The target is an archaeal polymerase beta nucleotidyltransferase domain-containing protein.

Target sequence: MKKKVQNELNSFINRIKKTIEIKCVILFGSQARGDYTQVSNIDLIIIADFKEDFFNRILNLTRLNKSRYNFELFCYTETEFSKMFERGNALVLDSINEGIPLLGKSFFKMYEEKLTQLFQKGLKKSSCTWILV

Starting minibinder sequence: QRVFNGEDAKEAFRLVLRFSVETLRIREERGKKISDDDIRRAVKNFLRLYLNYNDIASIENYEEFVDRAAKVVKLKLKQ

Predicted structure:
């Protein structure tokens, strides 16, 4: 990831910290895989103590992005993230499987361990889908 | 993952429109020009967010949805 993207991302995260307590921030998608050719789209999961409706969280945090980069935000409470993980949500599973924790590494590691247990119980990724037996 | 239904389509269209317009207006307020590509990207992003949040795996008429939503967003940005 380019240095100026890292600087703007760090500034963005620091602004969020002033408004809400963050449990975890996960970089995923093309930036996490290193297959970016344009730095216009950055996919982030933000796990925090959100009080707003789902889309209003995204709008509110988008107002804190002062950079020229598009941060695509997936904003979940800890409870929502946990439920999505338990239900096998592909975005959440992919984020733990290939994502990079930018903040809250202990939280992230806990889910890595949970994912490993699911693999041991028969979870498989087939192409772009997850199958839990 | 769930199958997309008619009620989901109406709600998705309404929310995608609203939040695409609101997000793009933030960029306009900061002096950024909004291209047709920017509009389509915003629509696609919010549709993706909606589908993931509701555990909806796919929609059949994706390109039609995006085309229709982008047209309405463009008109609303001119208001």
């Amino acid at each position: 990831m380019k240095k100026k993207v890292q600087n703007e991302l760090n500034s963005f995260i620091n602004r969020i910290k002033k408004t809400i307590e963050i449990k975890c921030v996960i970089l995923f998608g093309s930036q996490a895989r290193g297959d970016y050719t344009q730095v216009s789209n950055i996919d982030l999961i933000i796990i925090a103590d959100f009080k707003e409706d789902f889309f209003n969280r995204i709008l509110n945090l988008t107002r804190l992005n002062k950079s020229r980069y598009n941060f695509e935000l997936f904003c979940y409470t800890e409870t929502e993230f946990s439920k999505m993980f338990e239900r096998g949500n592909a975005l959440v599973l992919d984020s733990i499987n290939e994502g990079i924790p930018l903040l809250g590494k202990s939280f992230f590691k806990m889910y890595e361990e949970k994912l490993t247990q699911l693999f041991q119980k028969g979870l498989k990724k087939s192409s772009c889908t997850w199958i839990l037996v | 993952q769930r199958v997309f239904n008619g009620e989901d389509a109406k709600e998705a269209f309404r929310l995608v429109l609203r939040f695409s317009v609101e997000t793009l207006r933030i960029r306009e307020e900061r002096g950024k020009k909004i291209s047709d590509d920017d509009i389509r990207r915003a629509v696609k992003n919010f549709l993706r967010l909606y589908l993931n949040y509701n555990d909806i795996a796919s929609i059949e008429n994706y390109e039609e949805f995006v085309d229709r939503a982008a047209k309405v967003v463009k008109l609303k940005l001119k208001q």

All structures and binding effects described here are a computational model's estimates, and none has been measured.

## Candidate 1: Y50K

When Y50K is modeled, the complex with the target is strongly destabilized. Tyr50, on the binder's second helix, rests against target Phe55, whereas the lysine variant cannot be placed on the target with confidence. A flexible, charged side chain is probably a poor substitute for a ring beside this phenylalanine. The mutation is dropped.

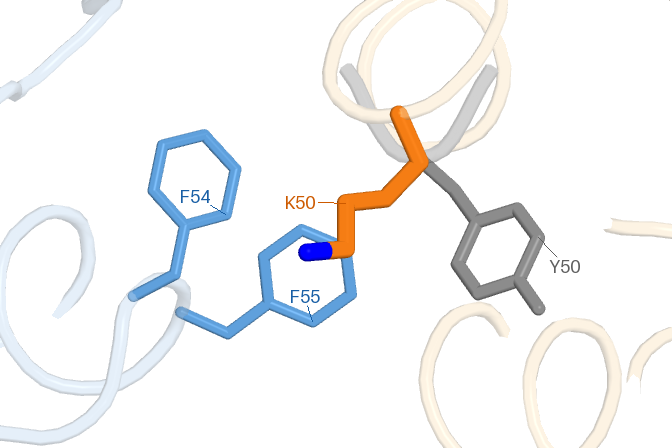
Y50K laid onto the parent's pose near target Phe54 and Phe55, with the old side chain in gray, the new one in orange and target residues in blue. These views use one predicted model apiece and draw its polar contacts as dashes; some don't hold up in repeat predictions, and the text doesn't count them.

## Candidate 2: Y50V

Y50V is expected to weaken binding. Again, no reliable binding arrangement emerges. Valine is nonpolar, so avoiding a charge is evidently not enough at this position. It may be too short to cover target Phe55 as tyrosine does, and the binder keeps Tyr50.

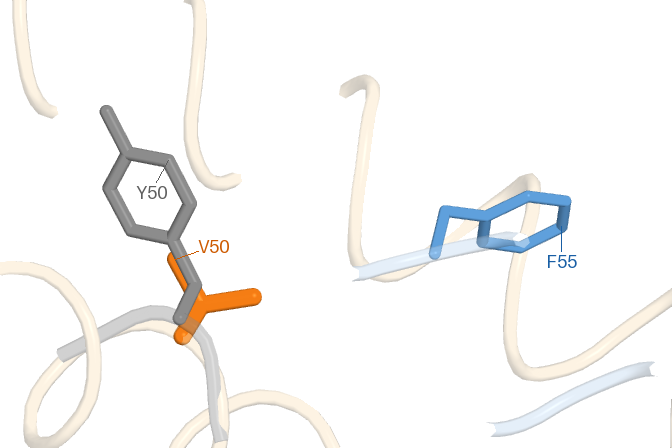
Y50V beside target Phe55.

## Candidate 3: E22L

E22L is predicted to be an affinity-neutral change. Glu22, on the binder's first helix, leans on target Leu59, and leucine does the same, while binder Tyr50 loses touch with target Phe55. The carbon portion of glutamate may already supply what this contact needs. The parent sequence is unchanged.

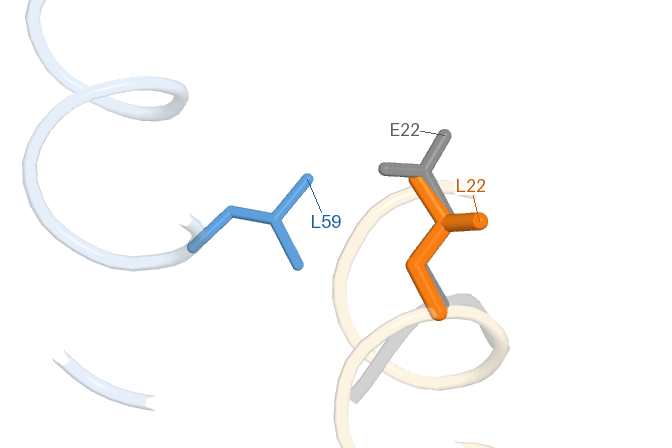
E22L beside target Leu59.

## Candidate 4: N52I

Introduced into the binder, N52I leaves the computed affinity about the same. Asparagine and isoleucine both meet target Leu91 from the second helix. Elsewhere, binder Leu49 parts from target Ile58, and binder Tyr53 loses its hydrogen bond to target Glu80. These losses could offset any benefit of a more hydrophobic partner for Leu91. Asn52 stays.

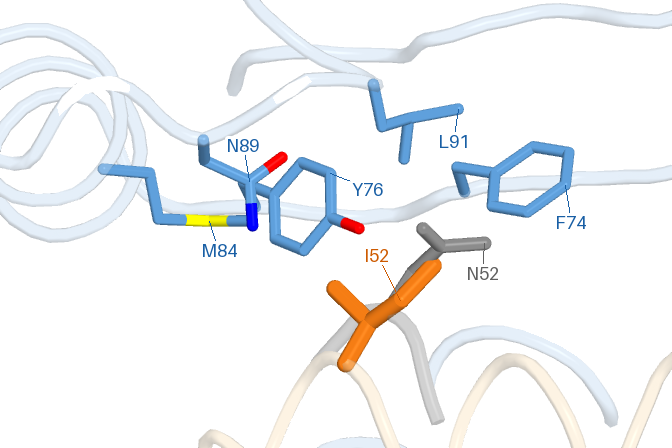
N52I with target Phe74, Tyr76, Met84, Asn89 and Leu91.

## Candidate 5: F19H

Taken on its own, F19H appears to disfavor binding strongly in the model. Phe19, on the first helix, lies across target Phe55, Asn56 and Leu59; with histidine, the binder's placement becomes uncertain. Histidine retains a ring but is smaller and much more polar, which likely suits this mostly hydrophobic patch poorly. It is not carried forward.

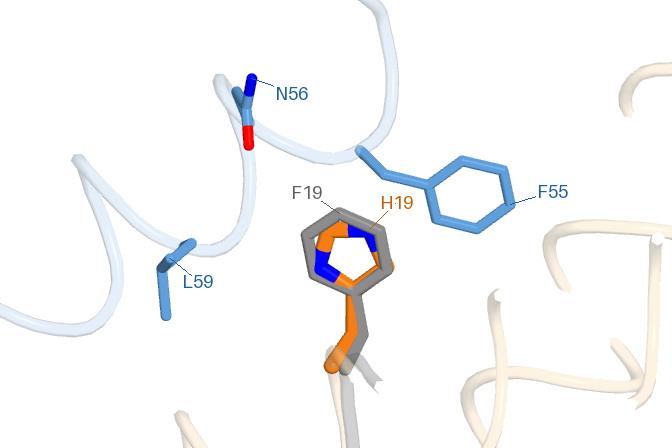
F19H with target Phe55, Asn56 and Leu59.

## Candidate 6: N52Y

The predicted effect of N52Y on binding is essentially null. Tyrosine touches target Leu91, just as asparagine does, and its larger ring finds no additional partner. Together with the isoleucine result, this suggests that binder position 52 accepts varied side chains without rewarding extra bulk. Asn52 is retained.

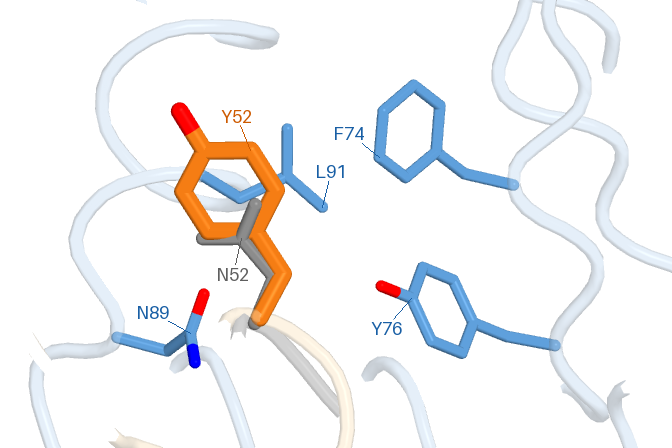
N52Y with target Phe74, Tyr76, Asn89 and Leu91.

## Candidate 7: T23I

Modeling T23I stabilizes the complex. Thr23, on the first helix, only grazes target Leu59 and Thr62, while isoleucine settles against both. Binder Arg27 also gains a salt bridge to target Glu72. Exchanging a hydroxyl for a longer hydrocarbon branch plausibly fills a loose spot, though the salt bridge may contribute too. This variant becomes the parent sequence.

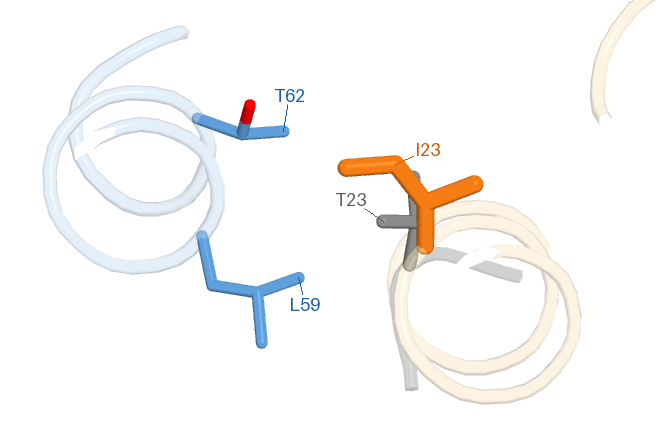
T23I with target Leu59 and Thr62.

## Candidate 8: E22I

E22I is expected to reduce binding. Isoleucine keeps the contact that binder Glu22 makes with target Leu59, so the contacts do not explain the decline. Since leucine is tolerated here, one possibility is that branching next to the backbone fits this helical position badly. The parent sequence keeps Glu22.

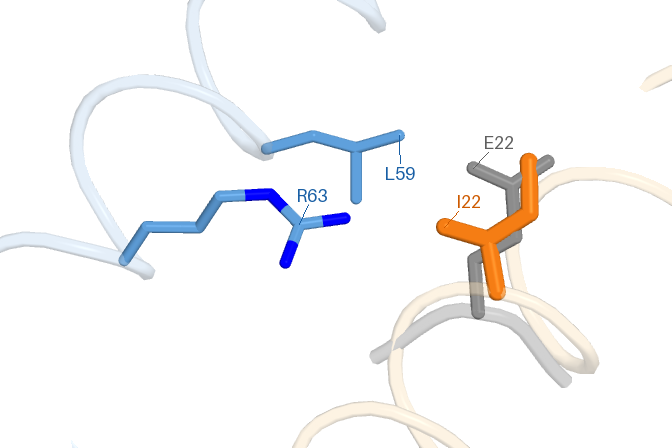
E22I with target Leu59 and Arg63.

## Candidate 9: L49A

For the binder in complex with the target, L49A is predicted to enhance affinity. Leu49, on the second helix, touches target Phe54, Phe55, Ile58 and Phe74, of which alanine retains Phe54 and Phe74. Lost contacts cannot themselves explain a gain. Leucine may be too bulky for this site, with a methyl group letting the helix sit more comfortably among the target's rings. L49A joins T23I in the parent sequence.

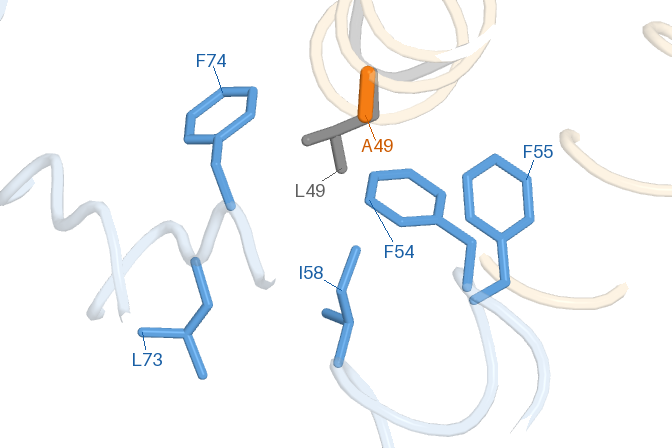
L49A with target Phe54, Phe55, Ile58, Leu73 and Phe74.

## Candidate 10: E22R

With E22R in the binder, predicted affinity is conserved. Arginine lies against target Leu59 as glutamate does, despite the reversed charge. Charge therefore seems to matter little here. Glutamate, leucine and arginine all lack isoleucine's branch beside the backbone, consistent with a preference based on shape. The mutation is not adopted.

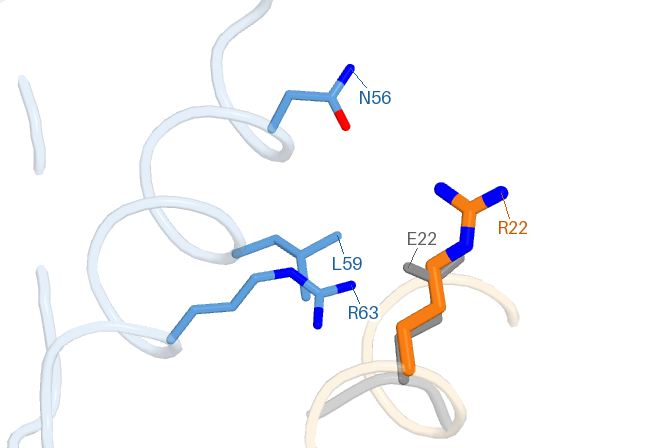
E22R with target Asn56, Leu59 and Arg63.

## Candidate 11: F19W

By itself, F19W appears unfavorable for modeled binding. Tryptophan still reaches target Phe55 but gives up phenylalanine's contacts with Asn56 and Leu59, and binder Leu15 also comes away from Phe55. The larger ring system probably cannot lie in the same space without disturbing its neighbors. Phe19 stays.

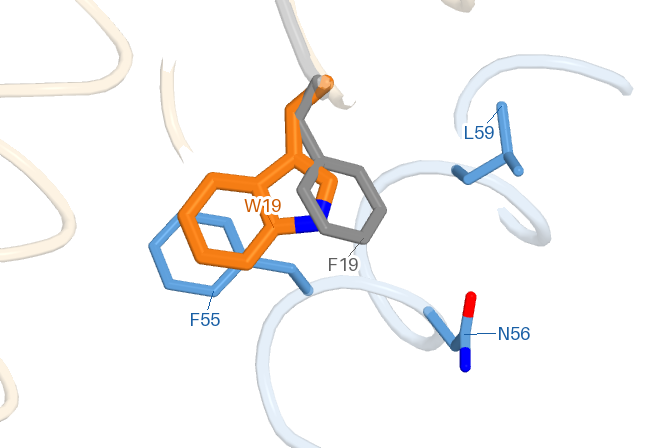
F19W with target Phe55, Asn56 and Leu59.

## Candidate 12: F19L

F19L has little predicted effect on binding. Leucine holds on to target Phe55 and trades Asn56 and Leu59 for Ile58. Around it, binder Arg18 now meets Phe55, binder Phe46 and Tyr50 leave that ring, and binder Glu22 leaves Leu59. Set beside histidine and tryptophan, this suggests that position 19 needs a nonpolar side chain of moderate size, which need not be aromatic. The parent sequence is unchanged.

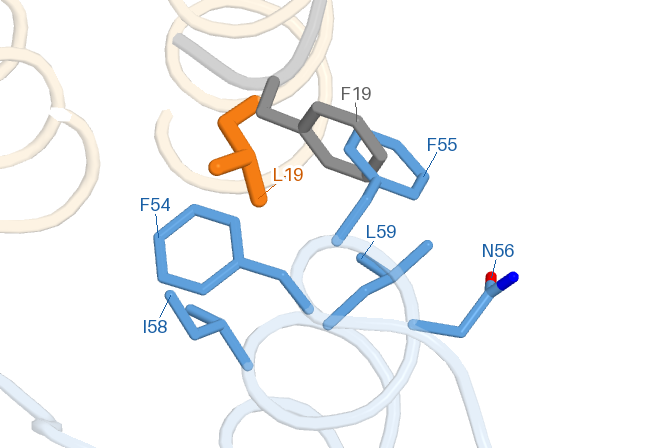
F19L with target Phe54, Phe55, Asn56, Ile58 and Leu59.

## Candidate 13: Y53K

When Y53K is modeled, the complex is destabilized. Tyr53, on the second helix, nestles against target Phe54, Tyr76 and Glu80 and hydrogen-bonds to Glu80. Lysine keeps only the Phe54 contact and forms no salt bridge with the glutamate. A new salt bridge from binder Asp55 to target Arg87 apparently fails to compensate for the missing ring and hydroxyl. Tyr53 is retained.

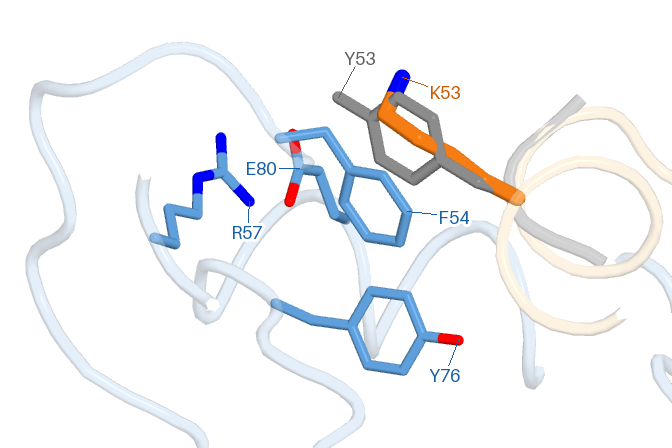
Y53K with target Phe54, Arg57, Tyr76 and Glu80.

## Candidate 14: Y50W

Y50W is expected to leave binding roughly as is. Tryptophan contacts target Phe54 in place of Phe55, and binder Phe19 loses its contact with target Asn56. Given the lysine and valine results, position 50 seems to need a large aromatic side chain, with some freedom over which phenylalanine it meets. Tyr50 stays.

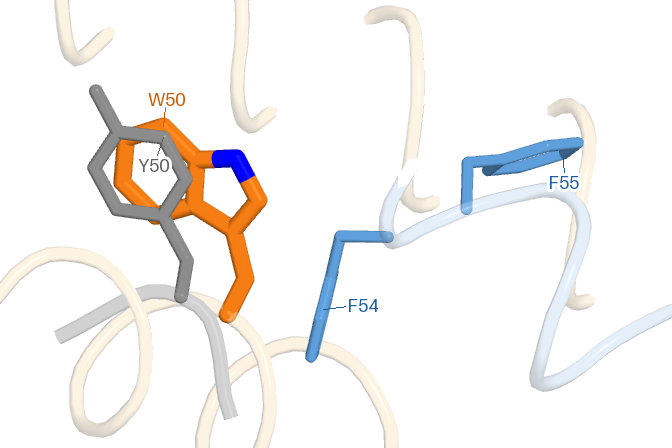
Y50W with target Phe54 and Phe55.

## Candidate 15: F46L

F46L is an affinity-enhancing change in the prediction. On the second helix, both phenylalanine and leucine contact target Phe55 and Ile58, while the mutation costs binder Ile23 its contact with target Leu59. The contacts offer no clear reason for the gain, though a smaller, more adaptable side chain may fit these same partners with less crowding. The parent sequence becomes T23I/F46L/L49A.

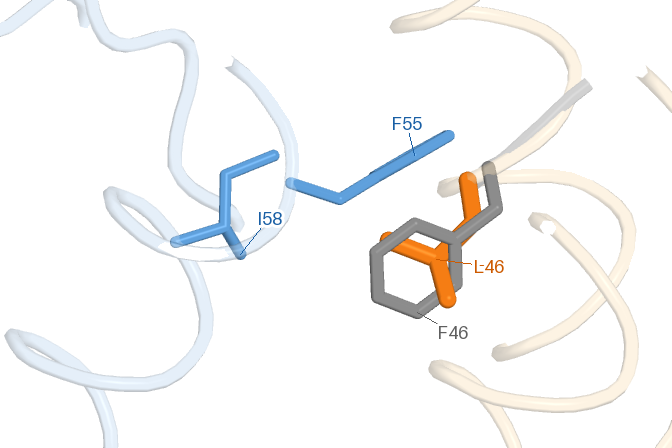
F46L with target Phe55 and Ile58.

## Candidate 16: I26L

I26L gives a computed affinity close to the parent's. Either isomer, on the first helix, touches target Leu59, Thr62 and Arg63, although binder Arg30 stops resting against target Lys66 in the variant. Similar size and hydrophobicity presumably make the two interchangeable here. Ile26 is kept.

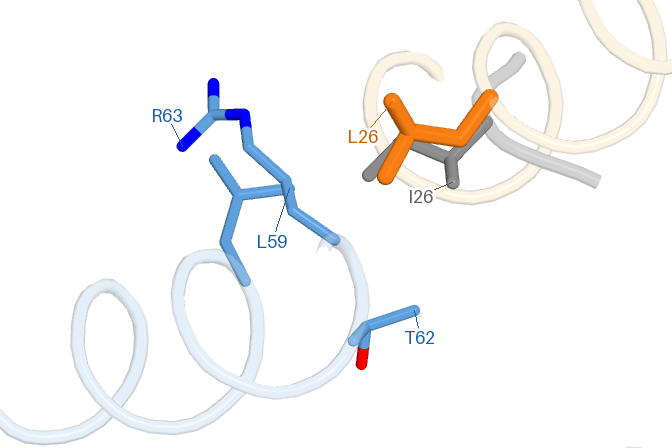
I26L with target Leu59, Thr62 and Arg63.

## Candidate 17: N45W

Taken on its own, N45W appears to favor binding in the model. Asn45, on the second helix, touches and hydrogen-bonds to target Glu72. Tryptophan spreads across target Ile58, Glu72, Leu73 and Phe74 and hydrogen-bonds to the Leu73 backbone. Burying a broad ring while satisfying its NH on the target's strand likely outweighs the losses: the Glu72 hydrogen bond, binder Arg48's salt bridge to target Asp43, and binder Arg30's nonpolar contact with target Lys66. The mutation is carried forward.

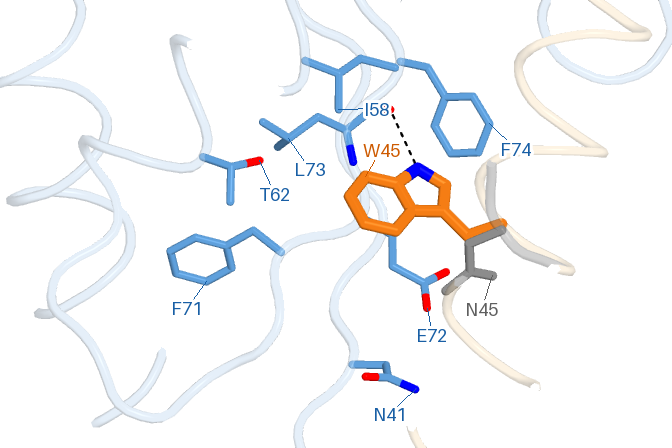
N45W with target Asn41, Ile58, Thr62, Phe71, Glu72, Leu73 and Phe74.

## What the target wants

The best design is T23I/N45W/F46L/L49A, which has a confidently modeled interface and is predicted to bind far better than the starting sequence.

Final sequence: QRVFNGEDAKEAFRLVLRFSVEILRIREERGKKISDDDIRRAVKWLLRAYLNYNDIASIENYEEFVDRAAKVVKLKLKQ

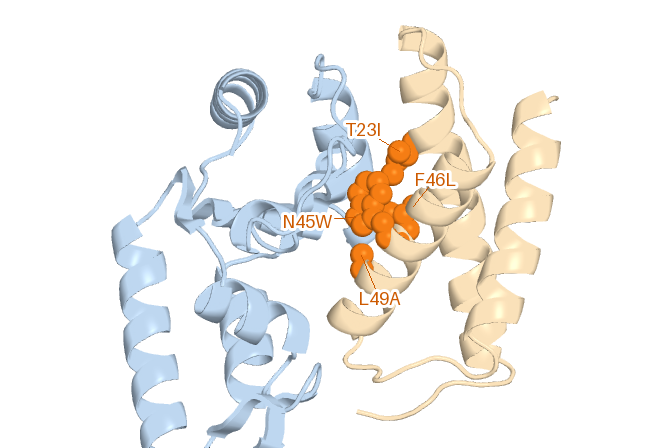
The final complex, with the target in pale blue, the binder in pale orange and side chains that differ from the start as orange spheres.

The predictions favor closely fitted nonpolar side chains over the target surface formed by Phe54, Phe55, Ile58, Leu59, Thr62 and Phe74. On the binder's first helix, they favor phenylalanine or leucine at 19, isoleucine at 23 against target Thr62, and isoleucine or leucine at 26.

On the second helix, they favor tryptophan at 45, reaching the target's Leu73 backbone, with leucine at 46 and alanine at 49, where the larger starting residues fare worse. Position 50 prefers tyrosine or tryptophan, and Tyr53 offers both a ring for target Phe54 and Tyr76 and a hydroxyl for Glu80.

Binder positions 22 and 52 are more permissive, but no mutation tried there improves predicted binding. Binder Arg27, Arg30 and Lys32 hydrogen-bond to the target's stretch from Arg63 to Asn70 in the final model, although their importance is untested.

The predictions argue against histidine or tryptophan at 19, isoleucine at 22, lysine or valine at 50, and lysine at 53. Overall, they favor matching each side chain's size to its site over adding hydrophobic bulk everywhere.